Target, archaeal transcription elongation factor Spt5: MSEQETKGSIFPVKTTGGQERTVATFVANRAIQKKKPIFSVLALDTWKGYVLFEAPNSQVVDESIQGFKHVRSKIPGMMQYQDIEKFLVTKSMVAELNEGDTVEIVAGPFKTMRAKISRVEKEKQEITVVLIDTAFAMPITIDATYVKIVERAKPEQPK

Starting minibinder, 93 residues: MRYRIILYFINLETGEPEVIEIEDDDPEVLLEAFLDAEEEIPDNTSFSIFVRMARDEDGDEEEEEREILFIRLKGEGPLAKLLRELLKRFLRQ

A model of the two together, with the target as the first chain:
Amino acid sequence: MSEQETKGSIFPVKTTGGQERTVATFVANRAIQKKKPIFSVLALDTWKGYVLFEAPNSQVVDESIQGFKHVRSKIPGMMQYQDIEKFLVTKSMVAELNEGDTVEIVAGPFKTMRAKISRVEKEKQEITVVLIDTAFAMPITIDATYVKIVERAKPEQPK
Amino acid sequence: MRYRIILYFINLETGEPEVIEIEDDDPEVLLEAFLDAEEEIPDNTSFSIFVRMARDEDGDEEEEEREILFIRLKGEGPLAKLLRELLKRFLRQ
Repeated sequence: MSEQETKGSIFPVKTTGGQERTVATFVANRAIQKKKPIFSVLALDTWKGYVLFEAPNSQVVDESIQGFKHVRSKIPGMMQYQDIEKFLVTKSMVAELNEGDTVEIVAGPFKTMRAKISRVEKEKQEITVVLIDTAFAMPITIDATYVKIVERAKPEQPK
Repeated sequence: MRYRIILYFINLETGEPEVIEIEDDDPEVLLEAFLDAEEEIPDNTSFSIFVRMARDEDGDEEEEEREILFIRLKGEGPLAKLLRELLKRFLRQ
């Protein structure tokens, strides 16, 4: 094939939620028209607000997304495959979170605290939890990716 | 469990669409069909995969739908490999 290798790195771009296809298509069309070396684009419905670009460097991505209103930011650095695996697990965590589950918060200002899920908002990928490591119950709403399950809720069985 | 994959291809240079739909209870049949179809996708092709899963039994029909958009502009690279791994995981859960 061409002497230029197709080796590229993966650069995530944060978008407006629900606009992932729009951003992906816009960048692809711009790359074809302006012959920018974007190699491929990937968008997942389960990974809201992100689009992955394969390119030789981040500057190509910067030039390709410049000025487009649905792009919120470019995430610094490039992704390794192990980083992407984390996002794959995140999608299934939201689907598996239920009211009554006990979780540990792994990011944000409440990191390391435990909480019980009181509400799941799947459309926003958010959960409302009640902290249990504090002197009083305090409900907070956080991104579902900021938790890991510690204990599943028992079914409400009488007796 | 019944799986349905709809592969929607658009040639970005001509705008010509093509649709392939496969339905089977065996996710390995669907994965093989996807891999066969992917091998023939040329550069400059937009490529949407709609994966629909429906549970039977117990009267509760839970339909789960996944959409993956992949755009190949030049050759095969790490995102194409990731796409294949993602689909394997979706179908083999």

The binder's fourth strand pairs with the target's edge strand around V41 and A43. On one side, binder side chains face a target helix bearing R21, A24, A28 and I32. On the other, the binder's second helix covers target I10, L42, Y81 and L88. All structures and binding outcomes here are computed, and none has been checked by experiment.

Each variant is compared with the reference, the best design so far, which is initially the starting sequence. Mutations always refer to the binder.

Is P78L predicted to be favourable or unfavourable for binding? Binder P78, in the second helix, rests against target I10 and E54.

Result: Neither; it looks neutral, and the reference stays. Leucine keeps the I10 contact, and backbone hydrogen bonds now link binder positions 78 and 79 to target E54, apparently with little net benefit.

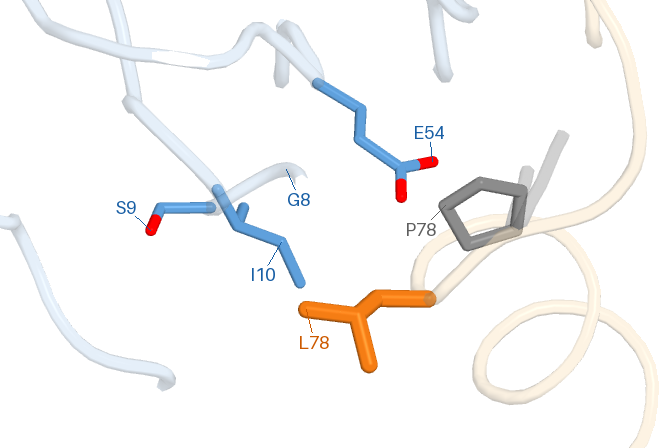
P78L near target G8, I10 and E54, with the old side chain gray, the new one orange and target residues blue. Throughout, dashed lines are the polar contacts of just the one model drawn; only those that persist from model to model count as bonds in the text.

Is F70I beneficial, detrimental or neutral in the prediction? Binder F70, on the pairing strand, lies over target S40 and L42.

Result: Strongly detrimental. Isoleucine only grazes target V41 and L42, while binder L79 loses target F53 and binder L82 loses target L42. The ring probably both covers the target and supports the neighbouring helix.

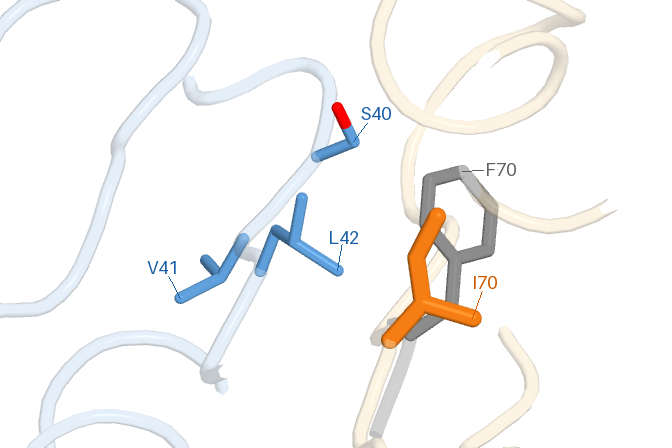
F70I beside target S40, V41 and L42.

What does L69V do to predicted affinity? Binder L69 leans on target R21 and forms a backbone hydrogen bond with target A43.

Result: Reduces it. Valine retains both interactions, so the contacts do not explain the loss. A shorter side chain may cover the hydrocarbon part of the arginine less well.

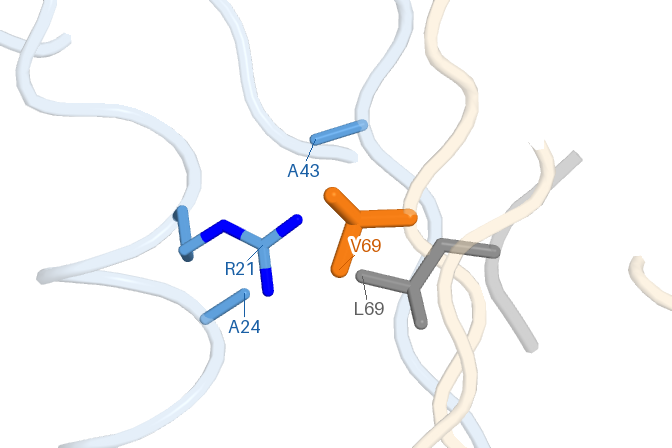
L69V with target R21, A24 and A43.

Suppose F70V replaces the ring that covers target S40 and L42. What happens to modelled binding?

Result: Binding decreases sharply. Valine hardly reaches target V41 and L42, and binder L79 and L82 lose the same partners as with isoleucine. Binder I68 picks up target L42, but a small branched residue still seems unable to stand in for the ring.

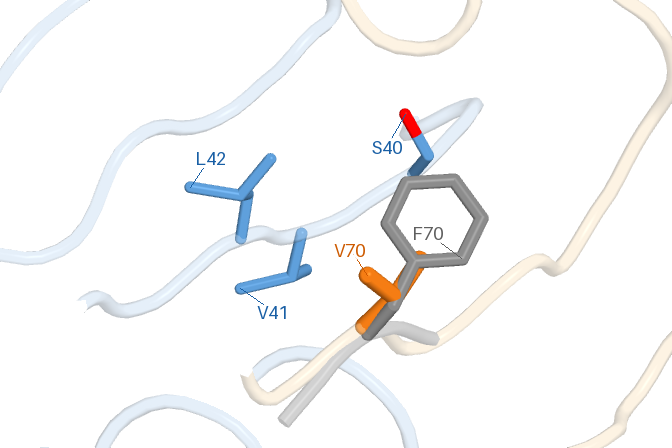
F70V beside target S40, V41 and L42.

Do the predictions count R89K as favourable or unfavourable? Binder R89, late in the second helix, just brushes target L88.

Result: Neither, and the mutation is not kept. Lysine preserves the positive charge and has only glancing contact with target L88 and V89, so this swap probably changes little.

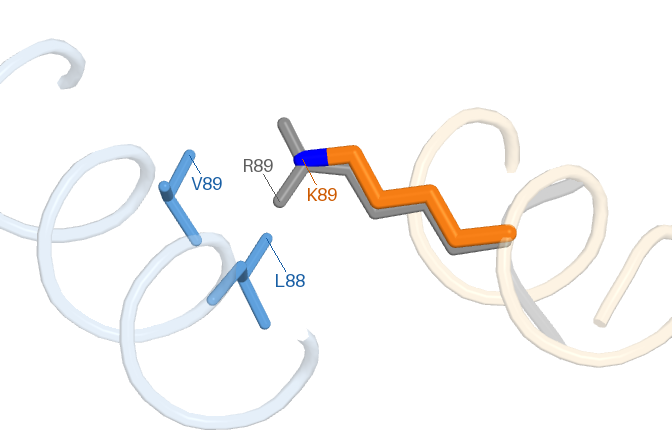
R89K near target L88 and V89, with the old binder laid onto the new pose.

Which label fits the predicted effect of I71L with R89L: beneficial, detrimental or neutral? Binder I71 sits among target A24, A28 and V41 and pairs its backbone with V41; binder R89 skims target L88.

Result: Detrimental. L71 keeps the backbone bond and touches target A24 and V41 but not A28. Binder L89 has no lasting partner, and binder L79 loses target F53. Leucine's different branching may fit poorly at 71, though this variant cannot separate the mutations.

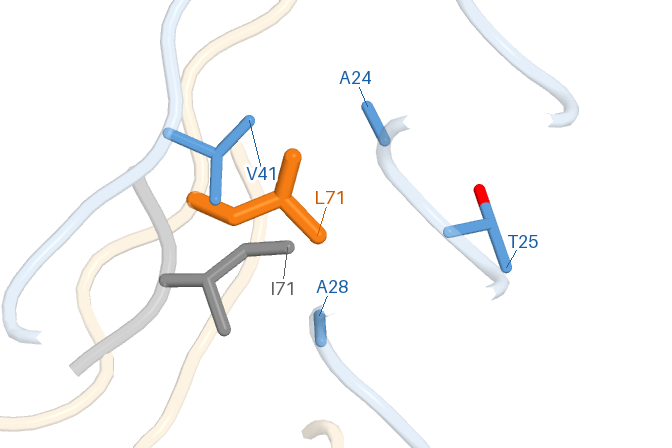
I71L among target A24, T25, A28 and V41.

How does expected affinity respond to L69D with I71V? On the pairing strand, binder L69 meets target R21 and A43, and binder I71 meets target A24, A28 and V41.

Result: It falls. D69 gains a salt bridge with target R21, V71 lets go of target A24, and both backbone bonds survive. Either mutation could be responsible. Aspartate is costly to strip of water and is a poor strand former, which might outweigh the charge pairing.

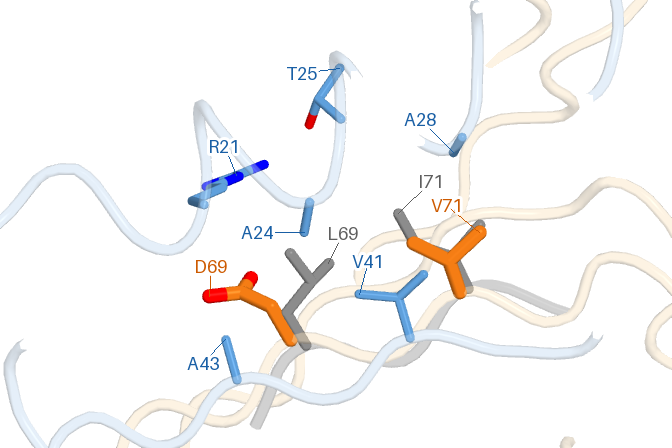
L69D and I71V with target R21, A24, A28, V41 and A43.

If I71R is introduced where isoleucine nestles between target A24, A28 and V41, what happens to predicted binding?

Result: Binding decreases greatly. Arginine touches target A28, hydrogen-bonds to N29 and maintains the backbone pairing, but gives up side-chain contact with A24 and V41. A long, charged residue is probably ill suited to this small nonpolar space.

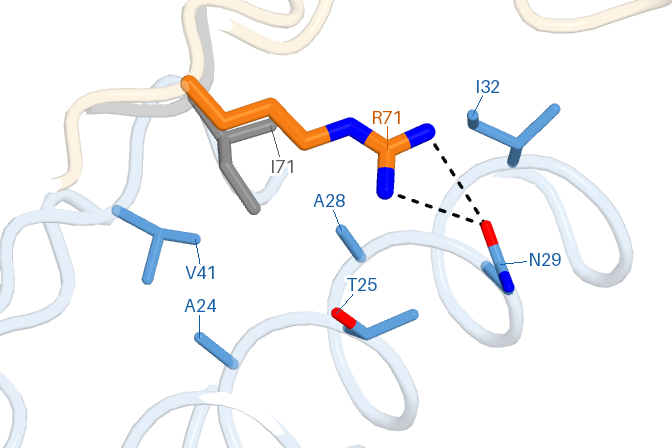
I71R with target A24, A28, N29, I32 and V41.

Is F50R with L73A favourable or unfavourable for modelled binding? Binder F50, on the third strand, grazes target R21. Binder L73, in a loop, contacts target A28, I32 and I38 and bonds to the backbone of F39.

Result: Highly unfavourable. R50 makes no persistent contact, and A73 holds only target F39. Uncovering the hydrophobic patch at A28, I32 and I38 is a plausible cause, but a new positive charge near target R21 could also contribute.

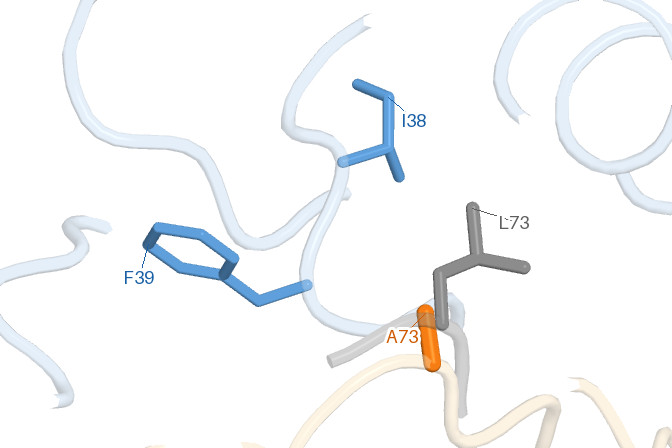
L73A beside target I38 and F39, with the old binder laid onto the new pose.

Should L79E with F90L be predicted beneficial, detrimental or neutral? Both lie in the binder's second helix. L79 is surrounded by target I10, S40, V41, L42, L52, F53 and E54, whereas F90 has no regular partner.

Result: Severely detrimental. E79 retains only target E54 and adds a backbone hydrogen bond with target Y81. Binder P78 loses target I10, while L90 reaches target L88. An acid in a largely hydrophobic pocket, next to another glutamate, is the likelier culprit, although it is not tested alone.

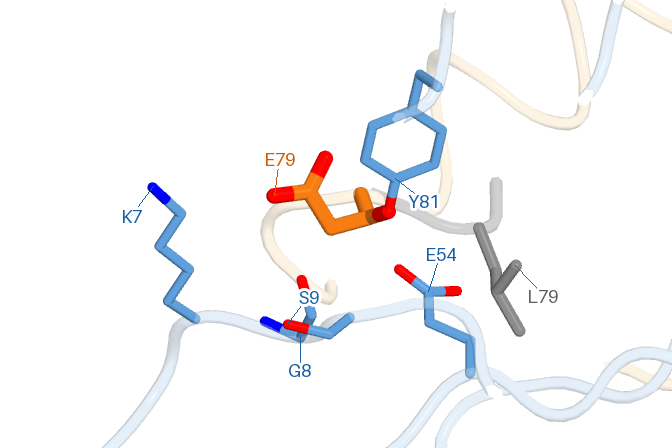
L79E near target G8, S9, E54 and Y81, with the old binder laid onto the new pose.

What does I71L by itself do to computed affinity? The original isoleucine touches target A24, A28 and V41.

Result: Reduces it greatly, so leucine needs no second mutation to do harm. It keeps target A24, V41 and the backbone bond but misses A28. Shape may matter more than that contact: isoleucine branches at the beta carbon, next to the backbone, which suits a strand, and leucine branches farther out.

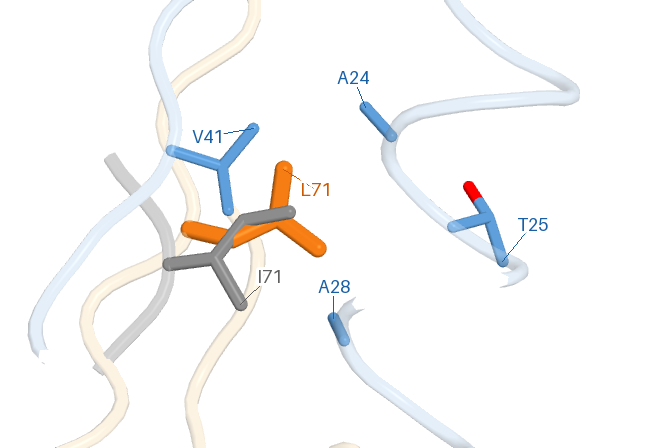
I71L on its own among target A24, T25, A28 and V41.

With I71N and R89Y together, what happens to predicted binding? Binder I71 fills the space by target A24, A28 and V41, and binder R89 lightly touches target L88.

Result: Binding drops steeply. N71 hydrogen-bonds to the backbone of target A24 and still meets A28 and V41, while Y89 finds no stable contact. A polar amide in nonpolar surroundings may cost more than its bond returns, though the tyrosine's share is unknown.

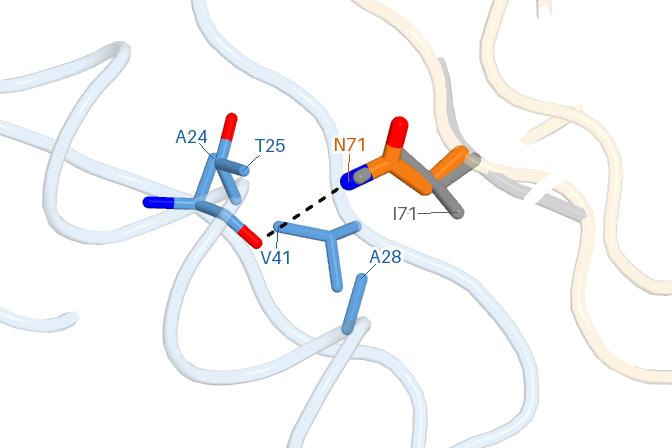
I71N among target A24, T25, A28 and V41.

Does L82R look favourable or unfavourable in the model? Binder L82, about a helical turn beyond L79, rests on target L42, Y81 and I84.

Result: Unfavourable. Arginine keeps target Y81 and forms a salt bridge with E85, but abandons L42 and I84. Binder L79 gains a backbone bond with target E54 yet loses S40 and V41, and binder P78 loses target I10. The polar gains apparently fail to repay the lost packing.

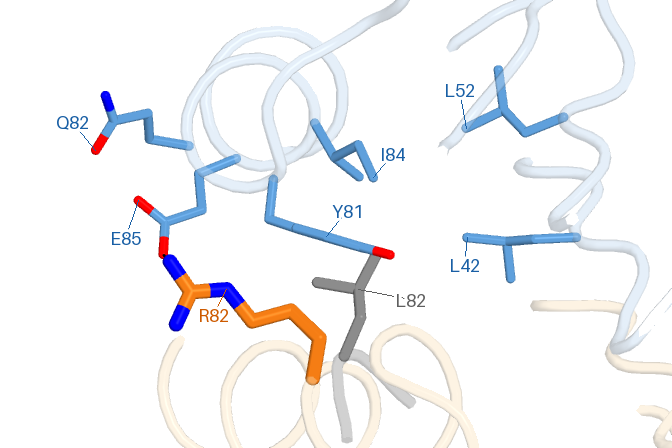
L82R with target L42, Y81, I84 and E85.

Is the predicted effect of L79I beneficial, detrimental or neutral? Binder L79 fills the pocket formed by target I10, S40 to L42 and L52 to E54.

Result: Detrimental. Isoleucine still touches target I10, L42, L52 and E54, but no longer S40, V41 or F53. Leucine probably reaches deeper and sits more comfortably in a helix, so hydrophobicity alone seems insufficient.

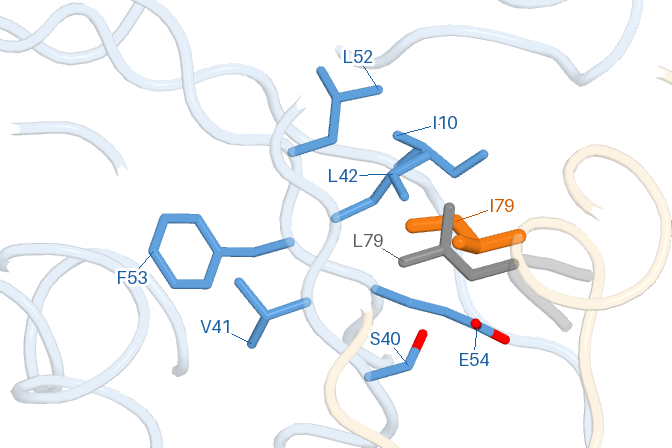
L79I with target I10, S40, V41, L42, L52, F53 and E54.

What do S48Q and F70W together do to expected affinity? Binder S48, on the third strand, hydrogen-bonds to target R21, and binder F70 covers target S40 and L42.

Result: They leave it about the same, and neither is kept. Q48 loses the bond and only skims target T25, while W70 stays against target L42. This suggests that a large aromatic ring is what position 70 needs, although the two effects could offset each other.

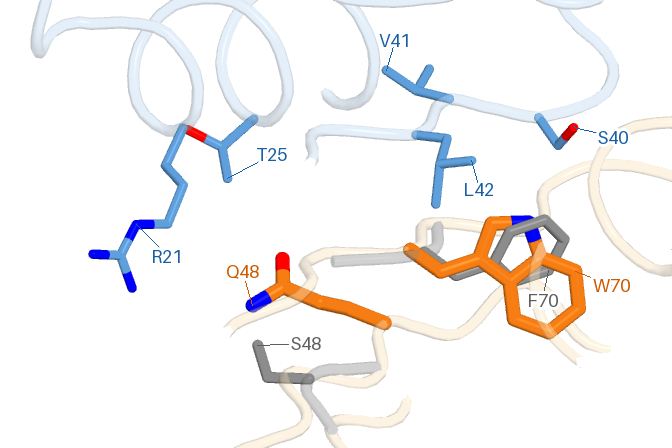
S48Q and F70W with target R21, T25, S40 and L42.

Suppose R66D reverses the charge where the binder's fourth strand touches target T46. What happens to modelled binding?

Result: Binding stays roughly put, as does the reference. Aspartate still contacts target T46. Binder E67 loses a backbone hydrogen bond with target D45, and their like charges sit close, but this edge of the interface appears tolerant.

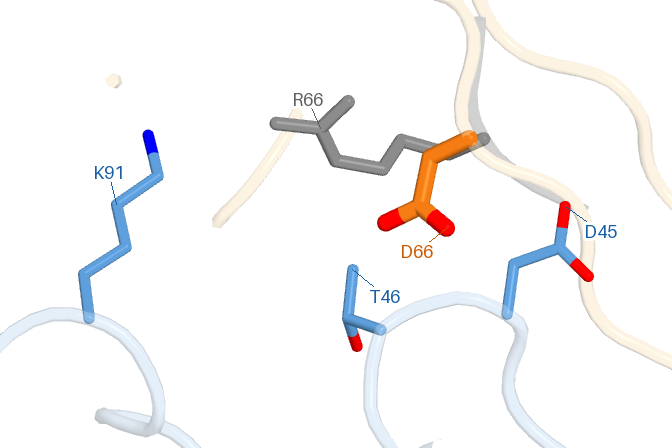
R66D near target D45, T46 and K91.

Is P78K expected to be favourable or unfavourable for binding? The binder's proline lies against target I10 and E54.

Result: Favourable, and this variant becomes the reference. Lysine retains target I10 and hydrogen-bonds to the backbone of target G8, while binder positions 78 and 79 form backbone bonds with target E54. Since P78L also makes the E54 bonds without benefit, the G8 bond, or a positive charge near E54, probably makes the difference.

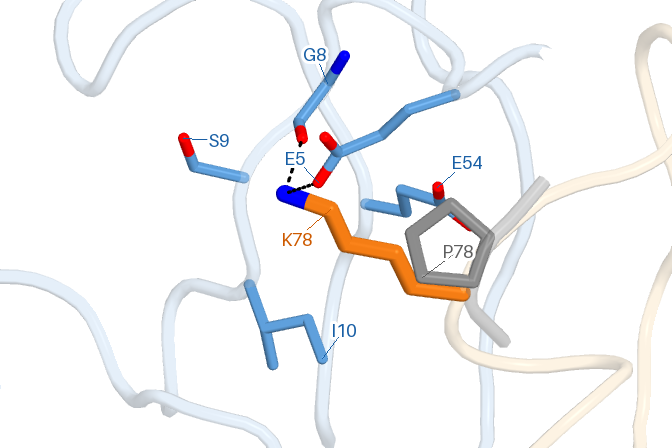
P78K with target E5, G8, I10 and E54.

Added to the reference carrying K78, is F47M with I71V predicted to be beneficial, detrimental or neutral? Binder F47, on the third strand, has no consistent target contact; binder I71 touches target A24, A28 and V41.

Result: Beneficial, and both mutations are kept. M47 also stays clear of the target. V71 holds only target V41, through side chain and backbone, and binder L86 loses target L44, so the contacts do not explain the gain. Valine preserves beta branching, which may be why it is tolerated, but neither mutation can be credited separately.

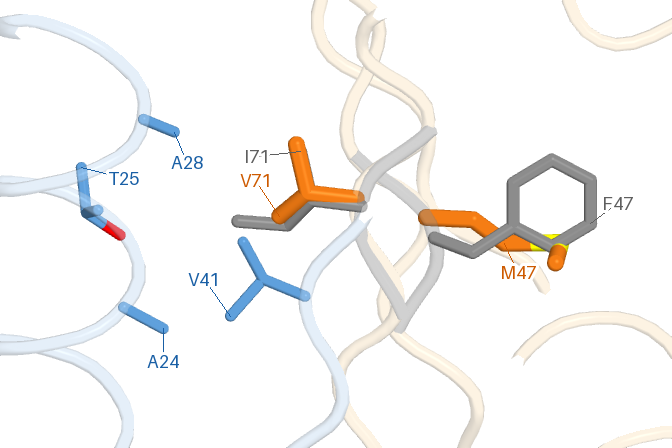
F47M and I71V, with target A24, T25, A28 and V41 drawn.

The best design overall carries F47M, I71V and P78K. It has a confidently modelled interface and is predicted to bind better than the start.

Final sequence: MRYRIILYFINLETGEPEVIEIEDDDPEVLLEAFLDAEEEIPDNTSMSIFVRMARDEDGDEEEEEREILFVRLKGEGKLAKLLRELLKRFLRQ

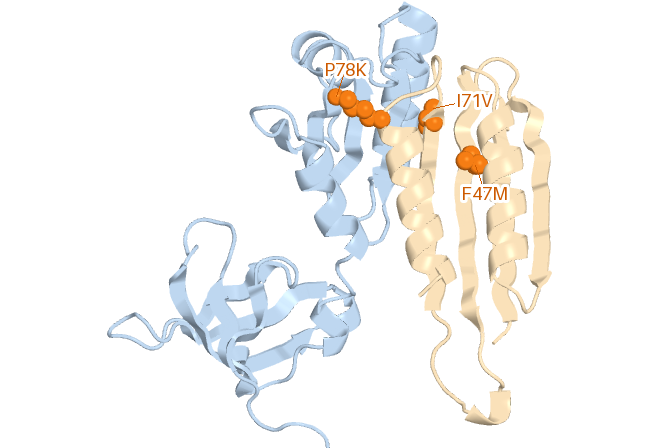
The whole final complex, with the target pale blue, the binder pale orange and side chains that differ from the start as orange spheres.

For this target, the predictions favor a binder strand and loop paired with the backbone of target F39, V41, A43 and D45, flanked by closely fitted hydrophobic side chains. On the binder, they favor leucine at 69 against target R21, a large aromatic at 70 over target L42, and beta-branched isoleucine or valine at 71 against target V41. Leucine at 73, covering target A28, I32 and I38, is probably worth keeping too.

In the binder's helix, the predictions favor leucine at 79 in the pocket around target I10, L42 and L52, leucine at 82 against target Y81 and I84, and lysine at 78 reaching target G8. Binder positions 66 and 89 accept the single swaps tried, although R89 forms a salt bridge with target E85 in the final model.

The changes to avoid are shrinking binder position 70, exchanging leucine and isoleucine at 71 or 79, and putting polar or charged residues at the hydrophobic positions. Every variant that trades such a side chain for a new salt bridge or hydrogen bond is predicted to bind less well.